Sequence changes in a minibinder against a Streptomyces winged helix DNA-binding protein

The target is a winged helix DNA-binding protein from Streptomyces, or possibly one domain of it.

Target sequence: MPGGPTSPQLAVLALLAVEQPLDQQTIGERGGFDKSTCGYLIDRMDRAGLIHAAVDPANRRRKLVHLTPEGRSTLDETLPVTRQVEDTMTASLTQSERTELNRLLAKMLTLQGAGSAP

Starting minibinder sequence: SKEREKQILRAAFGYIHQKLEFLLKFLMRRRGIPEDEIERLLKKFREWSKRLYKKLMEKIEKQ

Backbone model:
């Protein structure tokens, strides 16, 4: 993909690196994307070869999304820079505070993906 | 290339910035901070973030 990934594309790649396959609804919930934005994003990324969306054999109405080797390579290329940016933006925090920040961020992403709150 | 490096930084920075902004807003709301104060603090965060982004981009340009 010329020019590399966008920020939303990077978010999707990061989600899939933690757990794959994911269906489109789960990606939207965990990534904070509304349904139409997520659908458009997944379609563009599939066309670009960063992910692969395939019909779920157990439920033909939904698509399961996998990270491709190209998508993995793209993510691996950006991860050192994401760590550098995070370290720079949190430079005033102690190591203990950074660990807690990362725990809170992970917790928030899980809550967004939980989706079925009353 | 410089163009590739800039695109990677743009993506990485946008990703981290959005995660941090979301967390800050979430924590401030949980503590009951008034919405007008939250927005004022987020505006300061965004201004600082923009300056840092510009600095990092300038480093790539100088390489």
């Amino acid at each position: 993909m010329p020019g590399g990934p966008t920020s939303p594309q990077l978010a999707v790649l990061a989600l899939l690196a933690v757990e794959q396959p994911l269906d489109q609804q789960t990606i939207g919930e965990r990534g904070g994307f509304d349904k139409s934005t997520c659908g458009y994003l997944i379609d563009r990324m599939d066309r670009a070869g960063l992910i692969h969306a395939a019909v779920d054999p157990a439920n033909r109405r939904r698509k399961l999304v996998h990270l491709t080797p190209e998508g993995r390579s793209t993510l691996d290329e950006t991860l050192p820079v994401t760590r550098q940016v995070e370290d720079t933006m949190t430079a005033s925090l102690t190591q203990s505070e950074r660990t807690e920040l990362n725990r809170l961020l992970a917790k928030m992403l899980t809550l967004q993906g939980a989706g079925s709150a009353p | 290339s410089k163009e590739r490096e800039k695109q990677i930084l743009r993506a990485a920075f946008g990703y981290i910035h959005q995660k941090l902004e979301f967390l800050l807003k979430f924590l401030m709301r949980r503590r009951g901070i008034p919405e007008d104060e939250i927005e004022r603090l987020l505006k300061k965060f965004r201004e600082w973030s923009k300056r840092l982004y510009k600095k990092l981009m300038e480093k790539i340009e100088k390489q």

All structures and binding outcomes below are computed predictions, and none has been tested by experiment.

Trial 1. If the swap Phe13Ile is made in the binder's first helix, the binder is predicted to bind the target worse. Neither version settles into a reliable position on the target, so no contacts can explain the difference. The starting design remains the parent sequence, meaning the best design so far, on which the next trial is built.

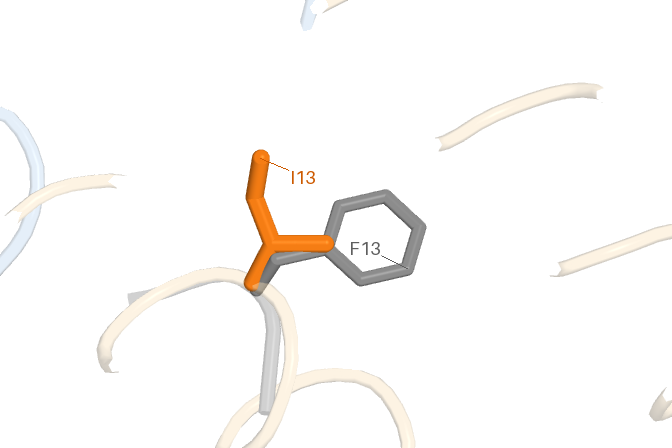
Phe13Ile, with the old binder laid onto the new pose and no target residue near enough to draw; close-ups show the old side chain in gray, the new in orange and target residues in blue. Only one of the repeated predictions is pictured each time, with dashes for its possible hydrogen bonds; the text goes by what most predictions agree on, which may be fewer bonds.

Trial 2. The Lys19Arg variant's predicted affinity is higher than that of the parent sequence. Where the lysine version has no dependable placement, the model now puts Arg19, in the first helix, in light contact with the target's Leu105 and Leu109. Arginine keeps the positive charge and offers a longer reach and a flat, broad tip, although such faint contacts hardly explain the gain. The swap is carried forward.

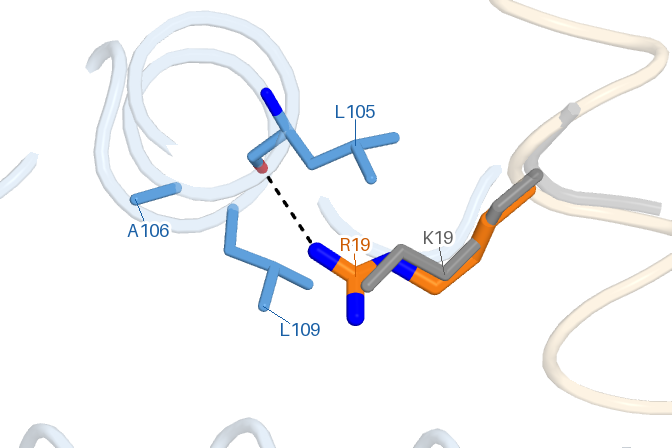
Lys19Arg with target residues Leu105, Ala106 and Leu109.

Trial 3. With Leu9Tyr, modelled target binding is enhanced. Leu9, in the binder's first helix, only grazes the target's Val81 and Val85, whereas tyrosine packs against Val81 and Gln84 and forms a hydrogen bond to Gln84. The binder's Ile16 also gains contact with target Met89. A ring with a polar tip plausibly suits this spot, where a hydrophobic side chain lies beside an amide. Tyr9 joins the parent sequence.

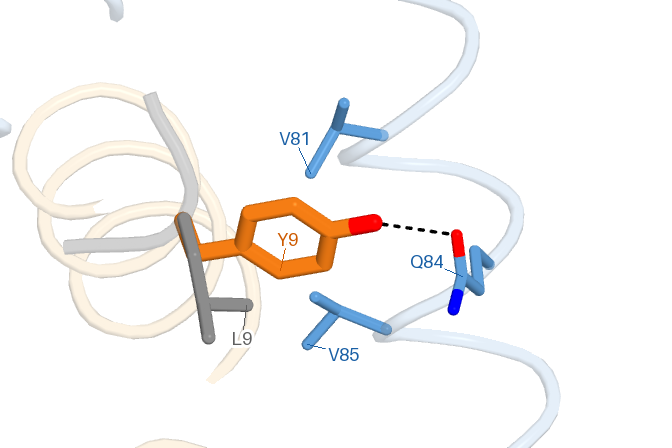
Leu9Tyr with target residues Val81, Gln84 and Val85.

Trial 4. If Glu39Gln is introduced, the binder is expected to bind about equally well. Neither side chain at this position in the second helix keeps any lasting contact with the target, which probably explains why removing the negative charge matters so little. The parent sequence keeps Glu39.

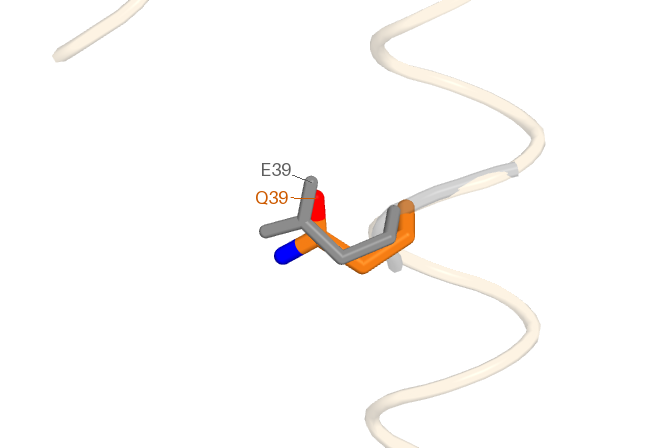
Glu39Gln, with no target residue close enough to be drawn.

Trial 5. For Glu3Met+Arg4Gln+Ala11Lys, computed affinity is far lower than for the parent sequence, and the binder no longer has a reliable placement. Before these swaps in the first helix, Glu3 brushes target Gly3, Arg4 forms a salt bridge with target Glu77 and a hydrogen bond to the backbone of target Met1, and Ala11 nestles against target Pro5 and Thr6. Glutamine cannot supply the salt bridge, and lysine may be too long for the space alanine occupies, but the trial cannot apportion the loss. All three swaps are discarded.

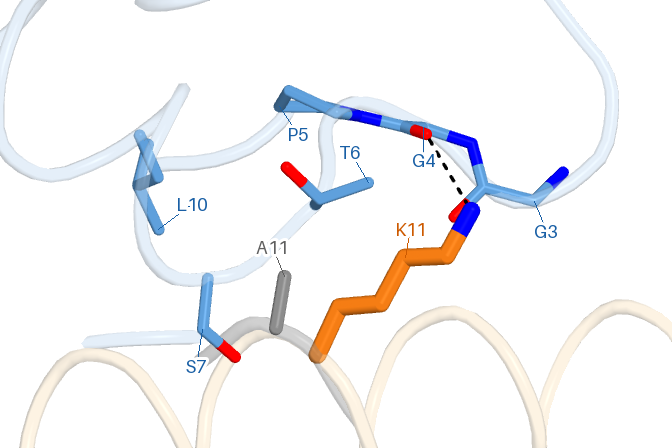
Ala11Lys with target residues Gly3 through Ser7 and Leu10.

Trial 6. In the Arg4Val mutant, predicted binding is diminished. Valine is short and uncharged, so the salt bridge to the target's Glu77 and the hydrogen bond to its Met1 backbone give way to a glancing contact with its Gly3. This suggests that a long, positively charged side chain helps secure the start of the binder's first helix. Arg4 stays.

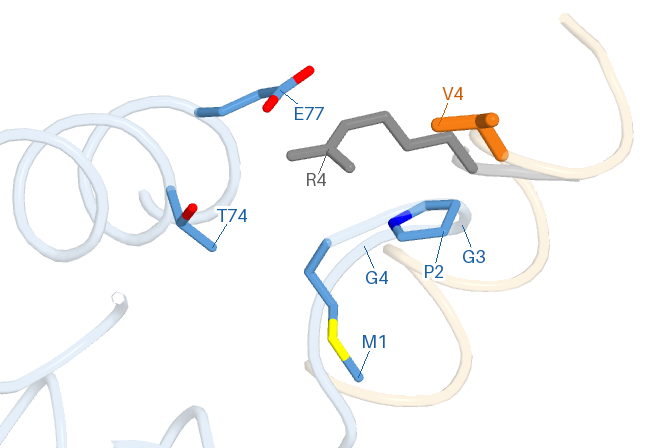
Arg4Val with target residues Met1 through Gly4, Thr74 and Glu77.

Trial 7. If Ile16Val+Leu20Phe+Leu52Ile is applied, the binder is predicted to bind better. In the first helix, Val16 keeps the isoleucine's contacts with target Thr82, Val85 and Glu86 but gives up Met89. One turn along, Phe20 retains the leucine's contacts with target Met89 and Leu101 and extends to Thr90 and Leu105. In the second helix, Ile52 only skims target Thr88 and Met89, where leucine sat firmly against Met89. The larger ring may fill this mostly hydrophobic patch more completely while the smaller valine makes room, but no swap can be credited individually. All three enter the parent sequence.

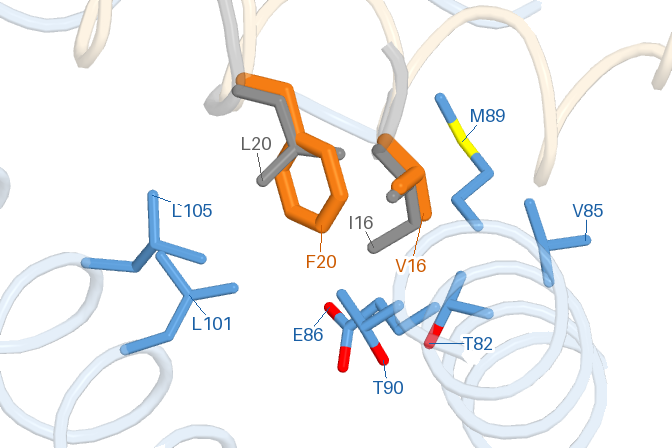
Ile16Val and Leu20Phe with target residues Thr82, Val85, Glu86, Met89, Thr90, Leu101 and Leu105.

Trial 8. The Phe22Asn variant's modelled affinity exceeds that of the parent sequence. Phe22, in the binder's first helix, lies against the target's Met108 and Gln112, while the smaller, polar asparagine only just reaches Met108. Contact is reduced, so the contacts do not account for the improvement, though it appears that this position does not need a large hydrophobic group. Asn22 is carried forward.

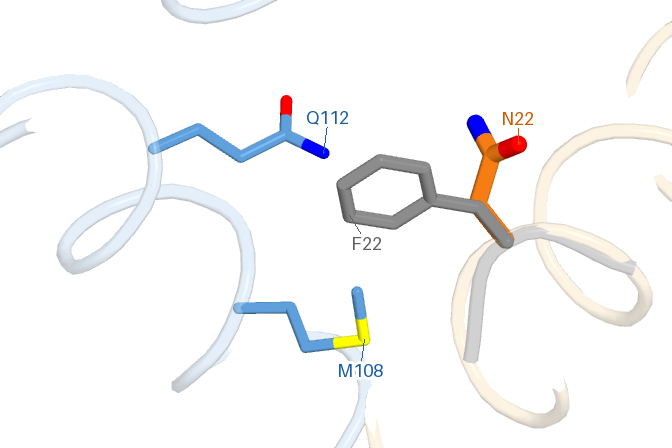
Phe22Asn with target residues Met108 and Gln112.

Trial 9. With Arg4Lys+Met28Leu+Trp48Phe, predicted binding is essentially preserved. Lys4 maintains the salt bridge to target Glu77 and adds packing against target Gly3. Position 28, late in the first helix, stays clear of the target with either side chain, and Phe48 in the second helix rests on target Met89 as tryptophan does. Elsewhere, the binder's Phe20 and Ile52 gain contact with target Glu86 and Thr88 respectively, while its Phe13 loses Met89. Each swap conserves the character of its side chain, which may be why the set is tolerated. The parent sequence is unchanged.

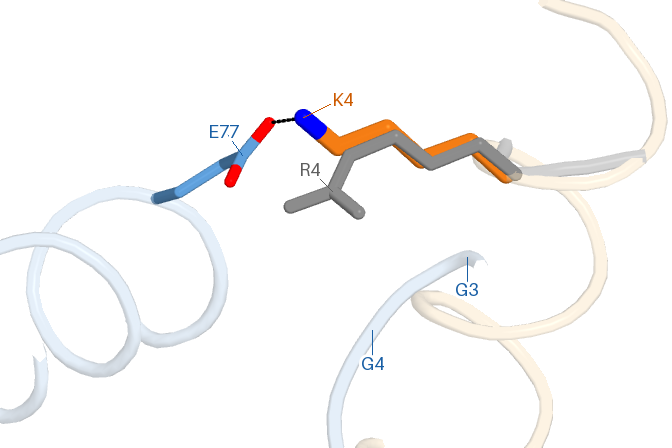
Arg4Lys with target residues Gly3, Gly4 and Glu77.

Trial 10. If Phe13His is made, the binder is expected to bind worse. Phe13 spans the target's Val85 and Met89, whereas histidine reaches only Val85. The binder's Tyr15 also loses target Thr82, although its Ile52 gains Thr88. Since the contact between Phe13 and Met89 lapses without net cost in trial 9, the penalty may owe more to placing a polar ring on a hydrophobic surface. Together with the isoleucine result, this points to a preference for a large, nonpolar ring, and Phe13 is retained.

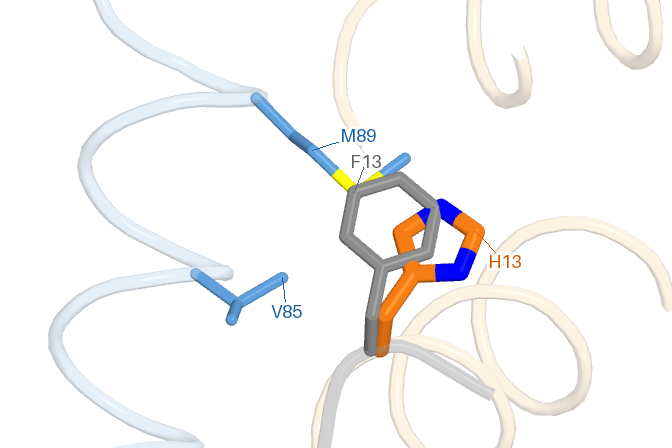
Phe13His with target residues Val85 and Met89.

Trial 11. For Arg4Lys alone, computed affinity is about the same as for the parent sequence. Lysine again takes over the salt bridge with target Glu77 and lies against target Gly3, and the binder's Phe20 again picks up target Glu86. Set beside the valine result, this suggests that position 4 needs reach and positive charge, which either basic residue can provide. With nothing gained, Arg4 remains.

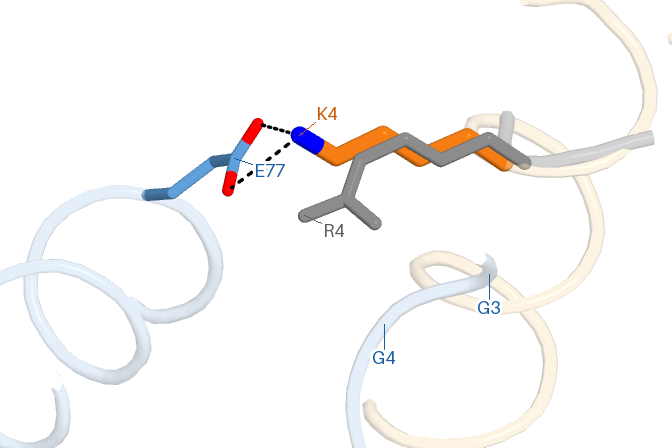
Arg4Lys as a single swap, with target residues Gly3, Gly4 and Glu77.

Trial 12. In the Phe26Ser mutant, modelled binding is diminished. Phe26, toward the end of the first helix, covers Met108, Leu111 and Ala117 near the target's C terminus. Serine manages only a faint contact with Met108, and the binder's Arg19 also loses its packing against target Leu105. A small, polar side chain presumably leaves this hydrophobic patch uncovered, in contrast to position 22, where losing a phenylalanine helps. The parent sequence keeps Phe26.

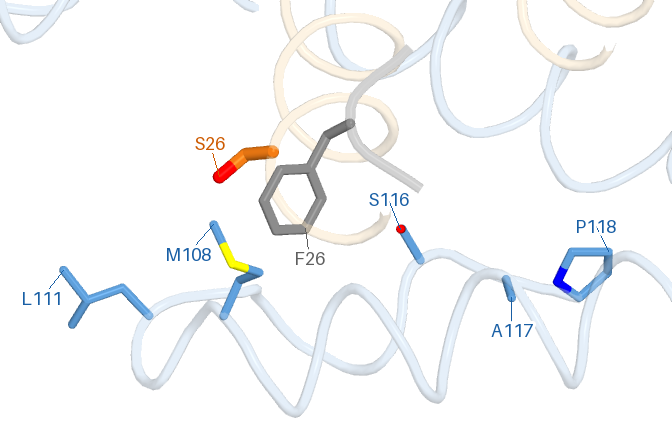
Phe26Ser with target residues Met108, Leu111, Ser116, Ala117 and Pro118.

Trial 13. If Trp48Val is introduced, the binder is predicted to bind worse. Tryptophan extends from the second helix to the target's Met89, while valine makes no persistent contact. Methionine packs well against aromatic rings, and phenylalanine preserves this contact in trial 9, so the position probably needs the reach and flat face of a ring. The swap is not kept.

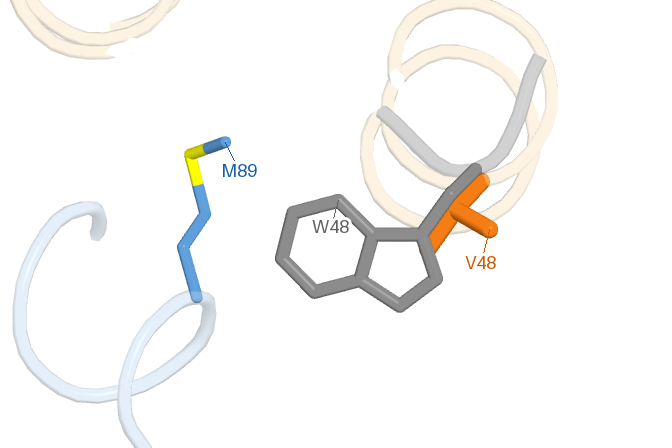
Trp48Val with target residue Met89.

Trial 14. The Gln7Arg+Glu21Tyr+Ser49Ala variant's predicted affinity is lower than that of the parent sequence. Gln7, in the first helix, lies against target Gly4 and forms a hydrogen bond to the backbone of target Pro5, whereas arginine rests on Gly3 without that bond. Position 21 is off the interface in both versions, position 49 in the second helix grazes target Met89 in both, and the binder's Phe13 loses Met89. The missing hydrogen bond is a plausible cause, but it is not tested separately. None of the swaps is carried forward.

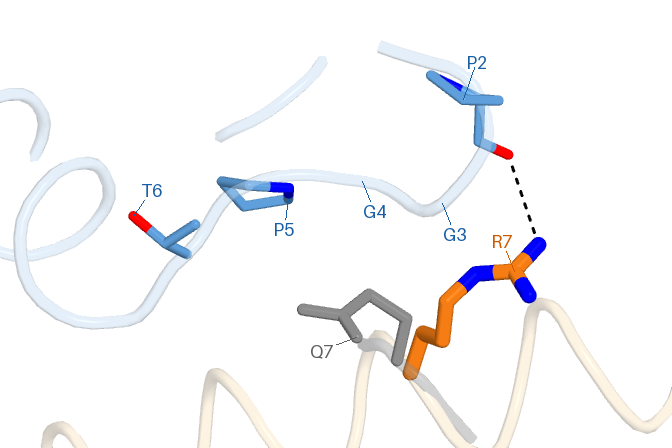
Gln7Arg with target residues Pro2 through Thr6.

Trial 15. With Phe26Tyr+Trp48Ile+Ser49Ile, modelled binding is greatly diminished. Tyr26 barely reaches target Met108 and gives up Leu111 and Ala117, perhaps because its hydroxyl fits poorly in a nonpolar site. Ile48 loses target Met89, as does the binder's Phe45. Ile49 packs against Met89 more fully than serine, and the binder's Val16 and Phe20 gain target Met89 and Glu86 respectively, but these additions evidently do not compensate. The losses at positions 26 and 48 resemble those in trials 12 and 13, though their shares here are unknown. The parent sequence stands.

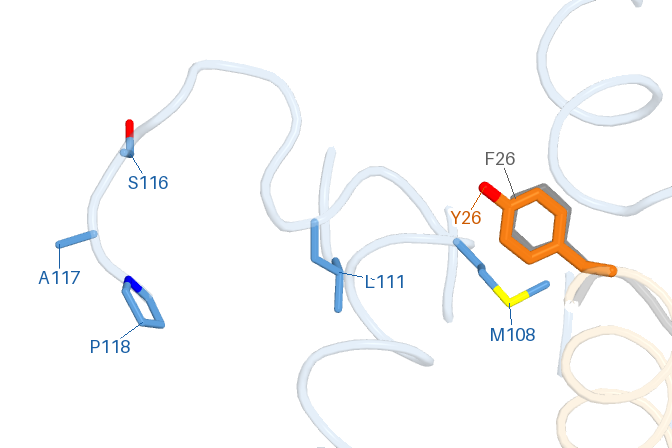
Phe26Tyr with target residues Met108, Leu111, Ser116, Ala117 and Pro118.

Trial 16. If Ile8Tyr is made, the binder is expected to bind worse. Ile8, in the first helix, fits against Glu77, Thr78 and Val81 on a target helix. Tyrosine instead lies against Gly4 and Pro5 in the target's N-terminal loop and forms a hydrogen bond to Glu77. The ring seems too large for the isoleucine's site, and the new bond apparently does not repay the lost packing. Ile8 is retained.

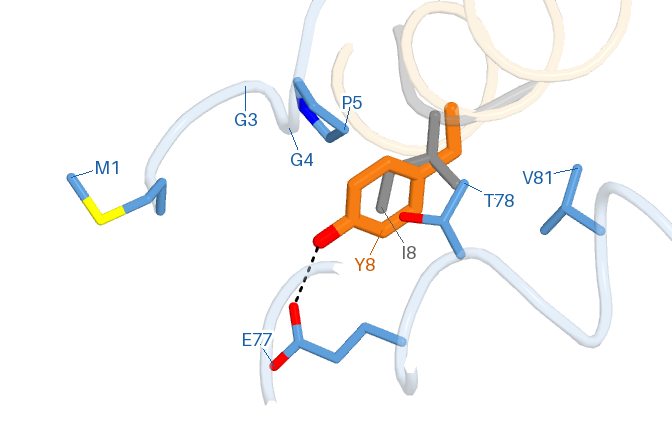
Ile8Tyr with target residues Met1, Gly3, Gly4, Pro5, Glu77, Thr78 and Val81.

Trial 17. For Leu56Ala, computed affinity roughly matches that of the parent sequence. Leu56, in the second helix, only brushes target Val85 and alanine stays clear, so there is probably little to lose. Elsewhere in the binder, Tyr9 gains target Val85 but loses its hydrogen bond to Gln84, Phe20 gains target Glu86, and Phe13 and Tyr15 lose target Met89 and Thr82 respectively. These shifts have no clear net effect, which cautions against resting an explanation on any one of those contacts. Leu56 stays.

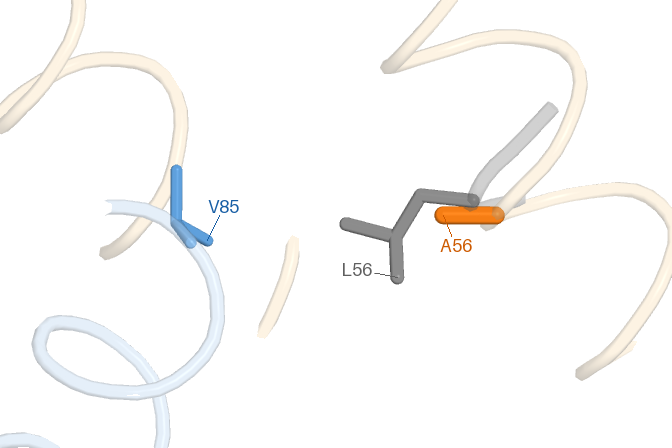
Leu56Ala with target residue Val85.

Trial 18. In the Ile33Val+Trp48Leu+Ile52Ala mutant, predicted binding is severely diminished. Position 33, in the loop between the binder's helices, is away from the target in both versions. Trp48 and Ile52 both press against target Met89 in the current parent sequence, and neither leucine nor alanine maintains that contact. Withdrawing both side chains probably loosens the second helix's hold on the methionine, although the swaps' separate effects are unresolved. All three are discarded.

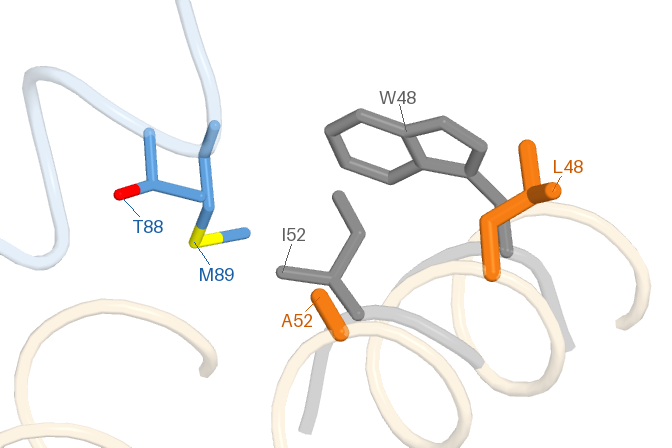
Trp48Leu and Ile52Ala with target residues Thr88 and Met89.

Trial 19. If Tyr15Gln is introduced, the binder is predicted to bind worse. From the first helix, Tyr15 bridges two target helices, contacting Leu10, Ala11 and Ala14 on one and Thr82 on the other. Of these, glutamine keeps only Leu10. New backbone hydrogen bonds link binder positions 11 and 15 to target Ser7, and the binder's Arg4 gains target Gly4, but its Ala11 loses target Pro5 and its Val16 loses target Thr82. A slim, polar side chain seems a poor substitute for a broad ring on this largely nonpolar surface. Tyr15 is kept.

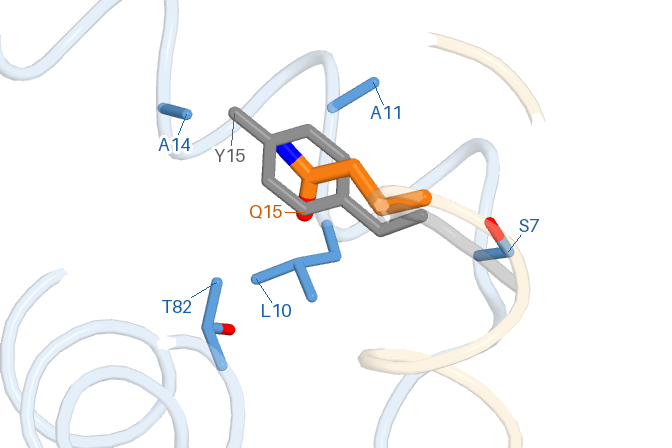
Tyr15Gln with target residues Ser7, Leu10, Ala11, Ala14 and Thr82.

The best design overall is the parent sequence established in trial 8, which carries Leu9Tyr+Ile16Val+Lys19Arg+Leu20Phe+Phe22Asn+Leu52Ile. It is predicted to bind far better than the starting design, and its interface is modelled with confidence.

Final minibinder sequence: SKEREKQIYRAAFGYVHQRFENLLKFLMRRRGIPEDEIERLLKKFREWSKRIYKKLMEKIEKQ

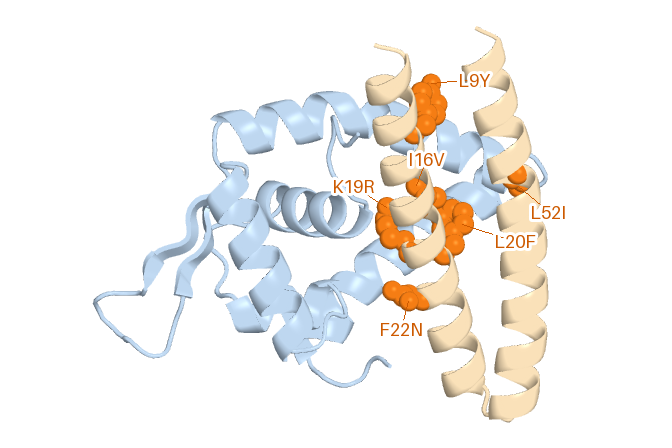
The whole final complex, with the target in pale blue, the binder in pale orange and the side chains that differ from the start as orange spheres.

The predictions favor a binder whose first helix carries most of the interface, with polar anchors near its start. Position 4 suits arginine or lysine, facing target Glu77, and Gln7 bonds to the target's N-terminal backbone. Compact side chains fit the close approaches: Ile8 against target Glu77, Thr78 and Val81, Ala11 against Pro5 and Thr6, and Ala12 against Val81 and Thr82. Arginine is preferred to lysine at position 19, where in the final model it forms a salt bridge with target Glu86 and lies against Leu105.

Aromatic rings are favored over the target's hydrophobic patches: Tyr9 by target Val81 and Gln84, Phe13 on Val85 and Met89, Tyr15 on Leu10, Ala11, Ala14 and Thr82, and Phe26 on Met108, Leu111 and Ala117. Phe20 and Val16, supported only as part of a combined swap, occupy the middle, while the untested Leu23 and Arg29 extend the interface to target Leu104 and Pro118 respectively. The second helix mainly encloses target Met89, using Phe45, Ile52 and an aromatic residue at position 48.

The predictions weigh against a short, uncharged residue at position 4, a bulky ring at 8, polar replacements at 13, 15 and 26, and aliphatic residues at 48. Positions 39 and 56 appear more tolerant, and position 22 favors asparagine over phenylalanine, so added hydrophobic bulk is expected to help only where the target's surface suits it.